# Editing a nanobody against the TFIIE alpha subunit from Halostagnicola

The starting design was a 113-residue nanobody (VHH) that sat against a mostly hydrophobic helical face of the alpha subunit of transcription initiation factor IIE from Halostagnicola. All structures and binding outcomes here were computed, and none was measured in the lab.

Target sequence: MSTASHDRAVPEQAFSGVSELESSKAKLVYLALLVTEEATTTELQRMLDLPKLTLLPILTSLVHQDLAQCTEDGYACQ

Starting nanobody: QVQLQESGGGLVQAGGSLRLSCAASGNTSSIKAMGWYRQAPGKEREFVAAIDNSGITLYADSVKGRFTISRDNAKNTVYLQMNSLKPEDTAVYYCASNISRYWGQGTQVTVSS

In silico complex, binder last:
Amino acid sequence: MSTASHDRAVPEQAFSGVSELESSKAKLVYLALLVTEEATTTELQRMLDLPKLTLLPILTSLVHQDLAQCTEDGYACQ
Amino acid sequence: QVQLQESGGGLVQAGGSLRLSCAASGNTSSIKAMGWYRQAPGKEREFVAAIDNSGITLYADSVKGRFTISRDNAKNTVYLQMNSLKPEDTAVYYCASNISRYWGQGTQVTVSS
Repeated sequence: MSTASHDRAVPEQAFSGVSELESSKAKLVYLALLVTEEATTTELQRMLDLPKLTLLPILTSLVHQDLAQCTEDGYACQ
Repeated sequence: QVQLQESGGGLVQAGGSLRLSCAASGNTSSIKAMGWYRQAPGKEREFVAAIDNSGITLYADSVKGRFTISRDNAKNTVYLQMNSLKPEDTAVYYCASNISRYWGQGTQVTVSS
């Protein structure tokens, strides 16, 4: 049984449009933290209608910039 | 510190419109975001809308498409345009700066059927 397809990769392309979208979404995530003061990842996903794969890198970046901090249950604004 | 003053509340029939204003004064350079919350009798305060310094907006699902938040940076004033009002929008509306740090006194909105 041969099941692996090692040639299915489609070239990924990085574009400035993706970078701009991430910046706008970062502002949106930050505003949501200001509104809630502290929220779980699930609450932020529901509020913002964003998938976890999009949301988590943004939250990590906000923490790195000292605009947010991790809490036991989620993230809080600094 | 920041002082917030709401205005524009009142009595309106269902389907009608109101425009709330919130003027900020004091240390307004510290403001990163402004927004609106509301509290109906016997219920917990709930988020309505917010706007940040760059103009990014966020709305509660219950008001999307009916309410519009906007900002006049020159006047340090935020507006809430409320259209297609329903009786369930009846509440005291509070303006907030940096969302939960500074609060206004509230303005009553009553929507009659």

Numbering is sequential along each chain, with no antibody scheme. In CDR2, A50 rested on target L31, I56 on target K27 and L28, and L58 on target L31 and A32. CDR3's I99 lay against target L34 and V35. From the framework, F47 packed on target V35 and Y37 hydrogen-bonded to its backbone. Each round applied binder edits to the best design so far.

## Round 1: D52->N/N98->F/I99->L

The D52->N/N98->F/I99->L variant was predicted to bind less avidly than the start and was dropped. D52 in CDR2 had only grazed target K27 and L31. In CDR3, N98 had brushed target L34, while I99 packed against L34 and V35. More hydrophobic bulk looked reasonable there, but the variant had no reliable pose, so the contacts could not explain the loss.

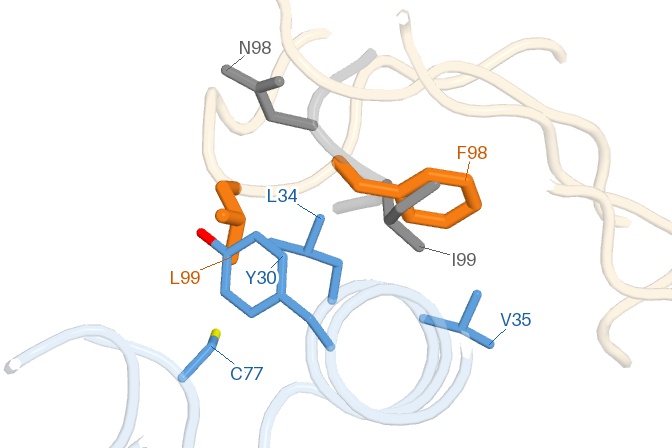
I99->L and N98->F laid onto the earlier pose near target Y30, L34 and V35, with old side chains gray, new ones orange and target residues blue. These views use one predicted model apiece and draw its polar contacts as dashes; some don't hold up in repeat predictions, and the text doesn't count them.

## Round 2: K32->V/S54->W/I56->N

The computed effect of K32->V/S54->W/I56->N on binding was favorable, and it became the best design so far. In CDR1, K32 had barely reached target Y30, whereas V32 packed on F15. In CDR2, the large W54 ring covered target V18, S19 and K27, where serine had only skimmed K27. N56 gave up isoleucine's packing on target K27 and L28, while binder D52 settled against L31. The added nonpolar contact may have outweighed the loss at 56.

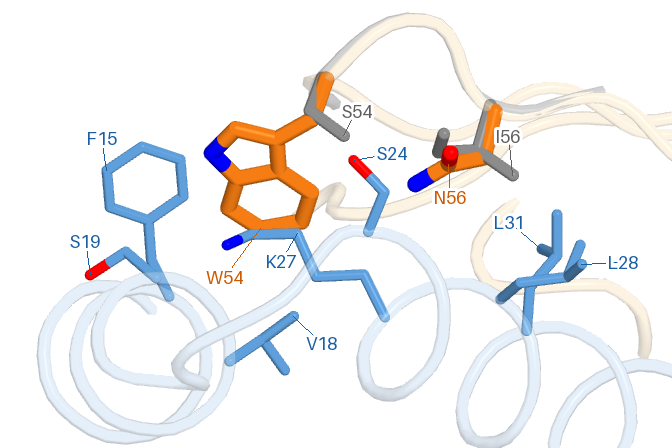
I56->N and S54->W near target F15, V18, S19, K27 and L28, with the old binder laid onto the new pose.

## Round 3: N56->I/N98->L

N56->I/N98->L was expected to raise affinity greatly, and both edits were carried forward. I56 again packed on target K27 and L28, and L98 packed on L34, which asparagine had merely brushed. Replacing polar amides with aliphatic side chains plausibly suited these leucines.

The pose also shifted. V32 gained target P11, and W54 gained P11 and E12. Meanwhile, D52 stopped packing on target L31, I99 left V35, and binder S100 lost a hydrogen bond to E37. Neither edit could take the credit alone.

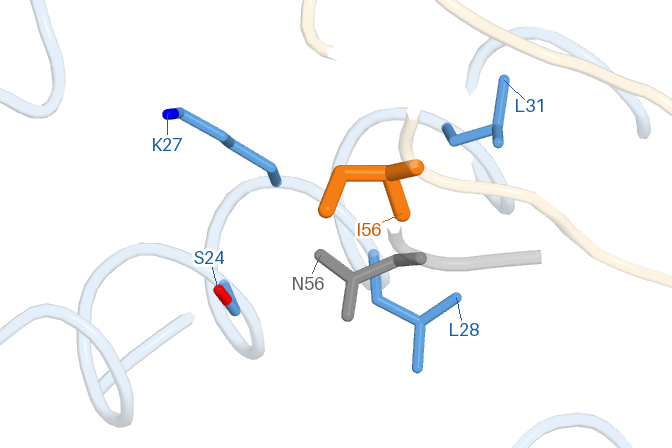
N56->I beside target S24, K27, L28 and L31.

## Round 4: D52->Y/I56->N

The D52->Y/I56->N variant was likely to bind far less avidly than the best design so far and was discarded. No dependable pose emerged. The edits removed I56's packing on target K27 and L28 and put a large ring near K27 and L31. N56 had been accommodated in round 2, so the tyrosine or the changed context may have mattered.

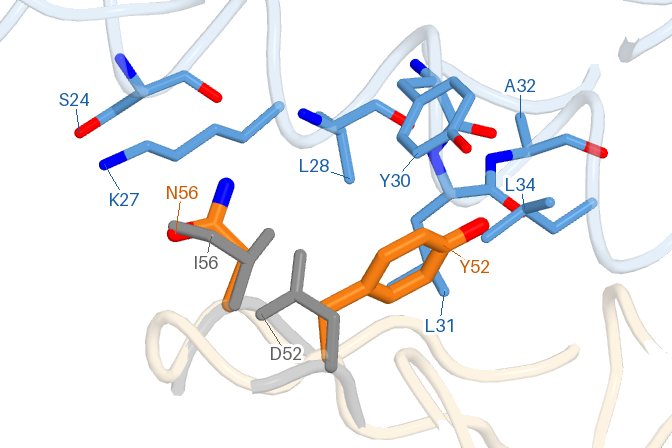
I56->N and D52->Y laid onto the earlier pose near target K27, L28 and L31.

## Round 5: D52->T/I56->K

For D52->T/I56->K, the predicted effect was strongly unfavorable, so neither edit stayed. The variant could not be placed with confidence. Lysine replaced a side chain that packed on target K27 and L28, just as the nearby acid at 52 disappeared. Repulsion from K27 was one possible cause.

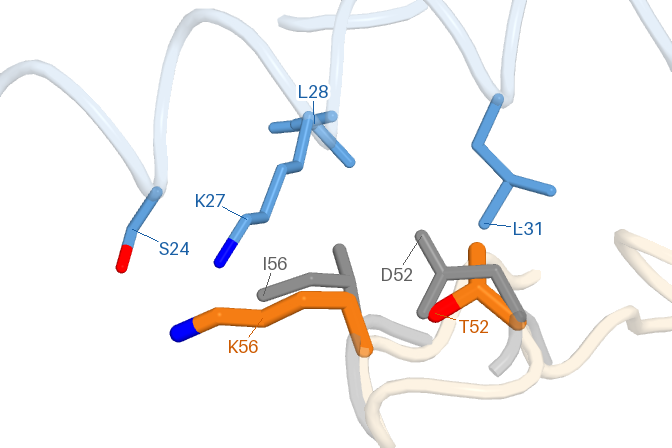
I56->K and D52->T laid onto the earlier pose beside target S24, K27, L28 and L31.

## Round 6: D52->Y/T57->V

D52->Y/T57->V was expected to lower affinity and was set aside. Y52 did pack on target L31, which aspartate had only grazed, but the binder sat in a different pose. In CDR2, T57 had lightly touched target L28 and L31, while V57 made no consistent contact. The new aromatic packing may not have made up for the rearrangement.

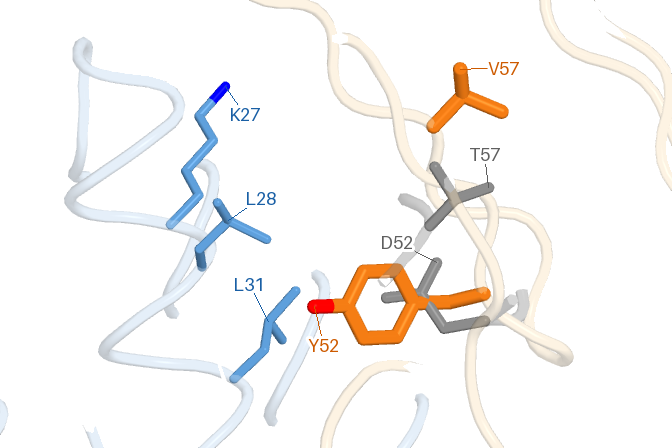
D52->Y and T57->V near target K27, L28 and L31.

## Round 7: W54->S/L98->G/I99->R

The W54->S/L98->G/I99->R variant was predicted to bind less avidly and was not kept. W54 had covered target P11, E12, F15 and K27, but serine retained only K27, and V32 lost P11. G98 scarcely reached target L34. I99 had packed on target R8 and L34, whereas R99 only skimmed Y30, L34 and Q78. Both CDR3 positions thus stopped packing on L34, a plausible cost, though packing was lost around 54 too.

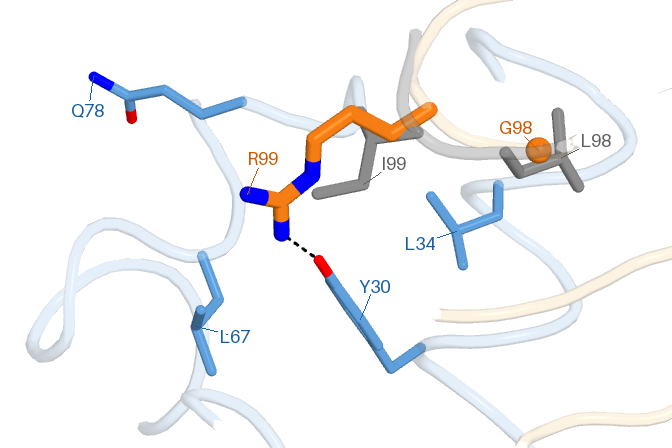
I99->R and L98->G near target Y30, L34 and Q78, with the old binder laid onto the new pose.

## Round 8: D52->Q/R101->S

The modelled effect of D52->Q/R101->S on binding was very unfavorable, and the pair was rejected. In CDR3, R101 had hydrogen-bonded to the backbone of target L34 and packed on E37, with which it formed a salt bridge. Serine had neither the reach nor the charge for that job. With no trustworthy pose, however, a contribution from Q52 remained possible.

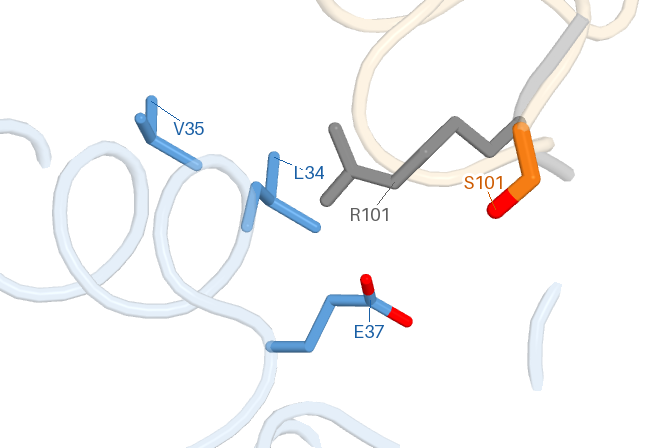
R101->S laid onto the earlier pose beside target L34, V35 and E37.

## Round 9: A50->V/D52->E/L98->F

A50->V/D52->E/L98->F was expected to lower affinity sharply and went no further. Locally, packing grew: V50 added target V35 to L31, E52 packed on L31, F98 added V35 to L34, and binder L58 reached L48. However, V32 lost target P11, and W54 lost P11 and K27. Larger central side chains may have displaced the edge of the interface.

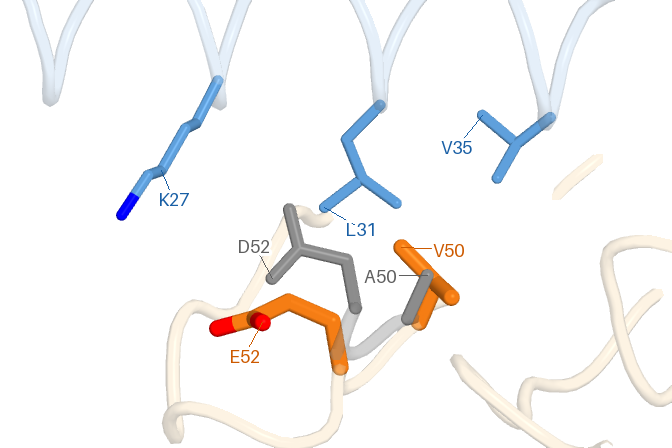
A50->V and D52->E near target K27, L31 and V35.

## Round 10: L58->F/I99->L

The L58->F/I99->L variant was likely to bind much less avidly and was dropped. L58 had fitted against target L31, A32 and M47, and I99 against R8 and L34. Both replacements stayed hydrophobic, yet no convincing pose resulted. Shape may have been the problem, for instance a rigid ring fitting poorly where leucine had sat.

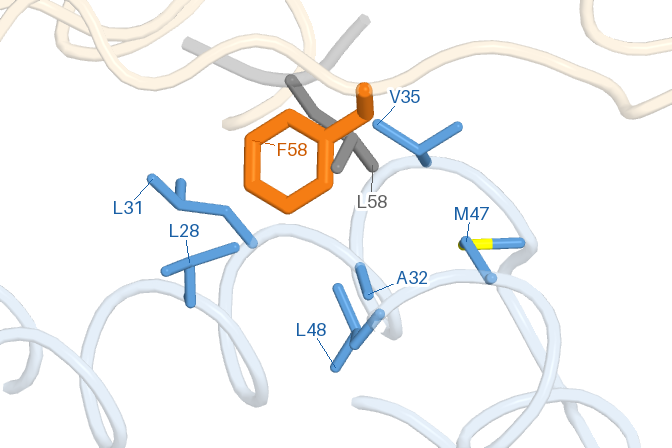
L58->F among target L28, L31, A32, V35, M47 and L48.

## Round 11: A33->L/L58->M

A33->L/L58->M had a strongly unfavorable predicted effect and was not adopted. In CDR1, the small A33 had lain just within reach of target L31 and L34, so leucine may have needed more room than existed. Methionine also swapped L58's branched shape for a longer, flexible chain. The pose was too uncertain to test either idea.

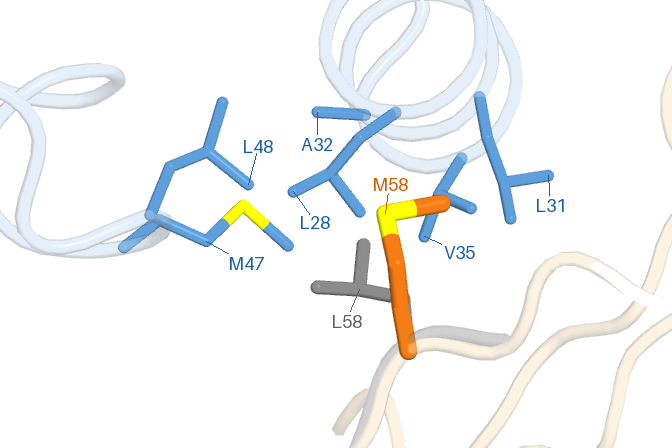
L58->M laid onto the earlier pose near target L31, A32 and M47.

## Round 12: A33->I/R101->Y

A33->I/R101->Y was expected to reduce affinity greatly and was discarded. Again there was no reliable pose. Isoleucine added bulk near target L31 and L34, while the neutral tyrosine could not reproduce arginine's salt bridge to E37. Either could have been responsible.

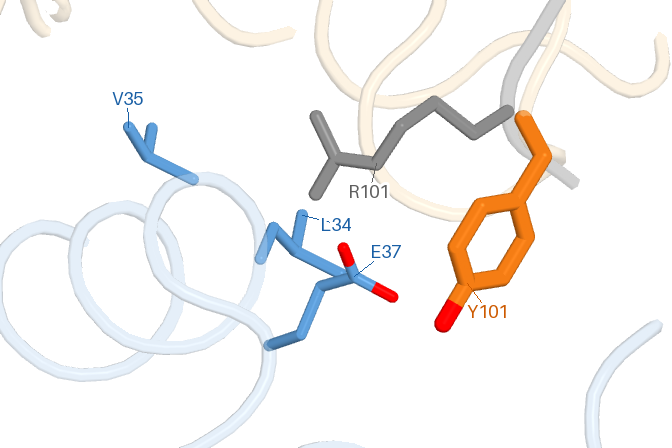
R101->Y laid onto the earlier pose near target L34, V35 and E37.

## Round 13: D52->T/L58->M

The D52->T/L58->M variant was predicted to bind far less avidly and was left behind. It removed the acid near target K27 and reshaped the side chain against L31, A32 and M47, and its placement was uncertain. Each edit had already appeared in a losing pair, but neither had been isolated.

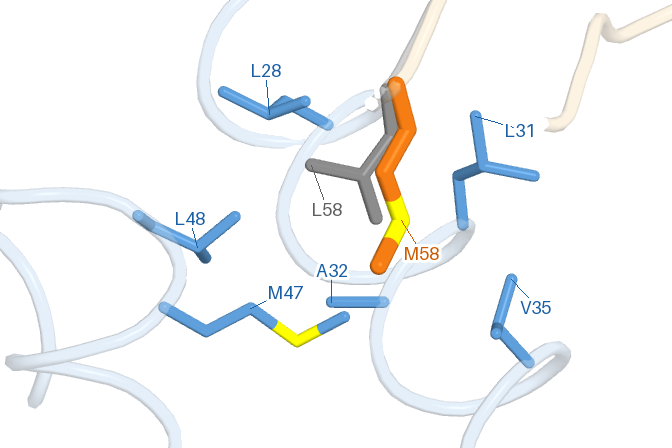
L58->M laid onto the earlier pose among target L28, L31, A32, M47 and L48.

## Round 14: L58->F/L98->F

The computed effect of L58->F/L98->F was heavily unfavorable, and both leucines stayed. L58 had packed on target L31, A32 and M47, and L98 on L34. With rings at both sites, no credible pose was found. These surfaces may suit leucine's shape better than extra aromatic bulk.

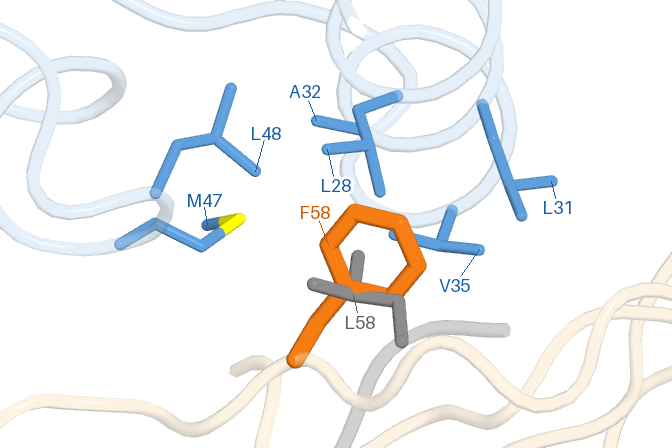
L58->F beside target L31, A32, V35 and M47.

## Round 15: A50->V/I56->M/T57->P

A50->V/I56->M/T57->P was expected to weaken binding greatly and was rejected. V50 again added target V35, and binder K64 gained a hydrogen bond to the backbone of M47. But M56 held no steady contact where isoleucine had packed on target K27 and L28, and P57 barely reached L28. V32 lost target P11, and W54 lost P11 and E12. Proline may also have distorted CDR2 by restricting its backbone.

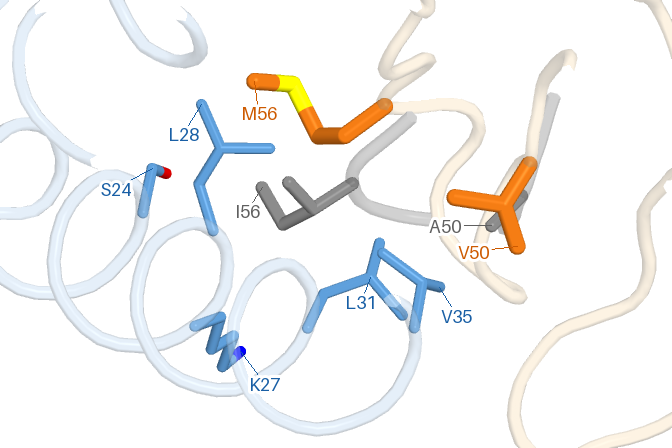
I56->M and A50->V near target K27, L28, L31 and V35.

## Round 16: W54->R/T57->Y/R101->N

The W54->R/T57->Y/R101->N variant was likely to bind far less avidly and was not retained. It put a positive charge near target K27, added bulk near L31 and removed the salt bridge partner of E37. Without a dependable pose, these possible costs could not be separated.

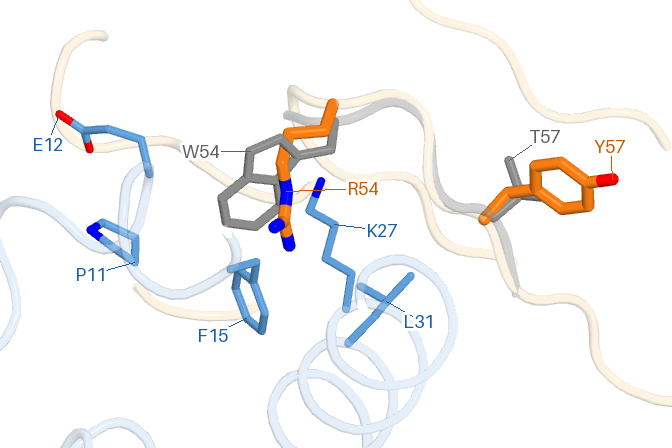
W54->R and T57->Y laid onto the earlier pose near target P11, E12, F15, K27 and L31.

## Round 17: W54->S/I99->G

The predicted effect of W54->S/I99->G was favorable, and this variant became the best design so far. The contacts did not explain the gain. S54 kept target K27 but gave up P11, E12 and F15, and V32 lost P11. G99 only brushed target L34, where isoleucine had packed on R8 and L34.

Round 7 had also carried S54, so the difference between those two variants lay in CDR3: L98 with G99 fared better than G98 with R99. Perhaps glycine let the loop relax while leucine kept hold of target L34.

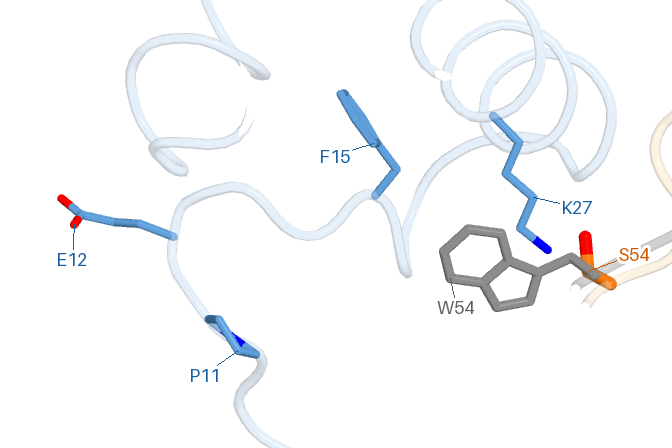
W54->S near target P11, E12, F15 and K27.

## Round 18: I56->L/T57->I

I56->L/T57->I was expected to lower affinity relative to the round 17 design and was dropped. I56 had packed on target S24, K27 and L28, while leucine traded S24 for L31. I57, like threonine, only grazed target L28 and L31. Binder L98 gained target V35, but A50 lost L31. The altered branching may have changed how CDR2 seated on the helix.

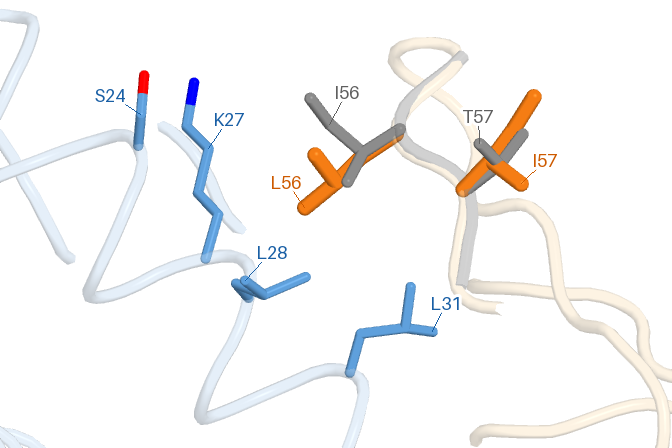
I56->L and T57->I beside target S24, K27, L28 and L31, with the old binder laid onto the new pose.

## Round 19: A50->V/D52->Y

The A50->V/D52->Y variant was predicted to bind much less avidly and was discarded. A50 had packed on target L31, and D52 had lightly touched K27 and L31. Enlarging both may have crowded that leucine, though there was no reliable pose to confirm it.

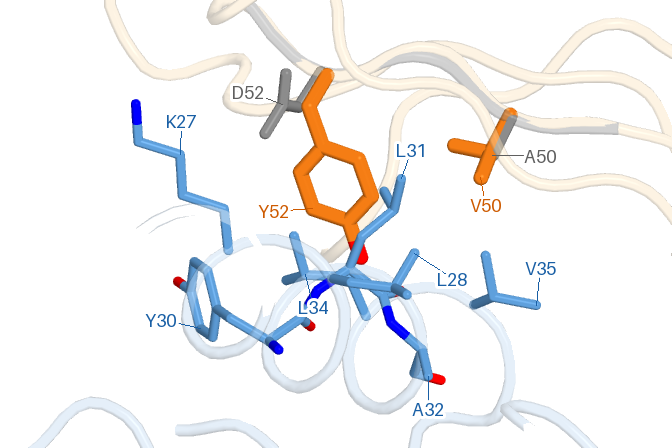
D52->Y and A50->V laid onto the earlier pose near target K27, L31 and V35.

## The final design

The best design overall came from round 17. It had a confidently modelled interface and was predicted to bind far better than the start. Positions 54 and 56 had returned to their original residues, leaving K32->V/N98->L/I99->G as the net change.

Final nanobody: QVQLQESGGGLVQAGGSLRLSCAASGNTSSIVAMGWYRQAPGKEREFVAAIDNSGITLYADSVKGRFTISRDNAKNTVYLQMNSLKPEDTAVYYCASLGSRYWGQGTQVTVSS

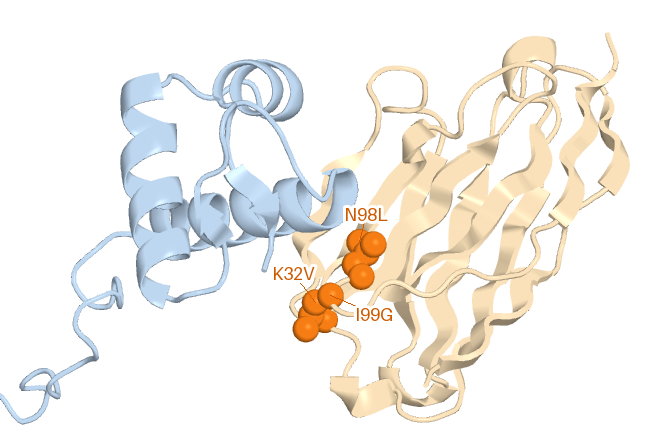
The whole final complex, with the target pale blue, the binder pale orange and side chains that differ from the start as orange spheres.

## What this target wants from a binder

The predictions favored modestly sized aliphatic side chains along the target's helical face. In CDR2, that meant I56 on target S24, K27 and L28, A50 on L31, and L58 on L28, A32, M47 and L48. Binder V32 and L98 both packed on target L34, and framework F47 covered V35 and M47.

Polar contacts held one end of this patch. Binder Y37 hydrogen-bonded to the backbone of target V35, while R101 bonded to the backbones of L34 and V35 and formed a salt bridge with E37. The predictions favored keeping that long, positive side chain.

Small residues sufficed at binder positions 54 and 99, where serine and glycine together outperformed tryptophan and isoleucine despite making less contact. The predictions argued against enlarging A33 or A50, replacing L58 with phenylalanine or methionine, putting phenylalanine at 98, or changing T57 or R101. Every variant that replaced D52 also lost ground, although that residue barely touched the target. Because edits always came in groups, these preferences were inferred from combinations and were not established position by position.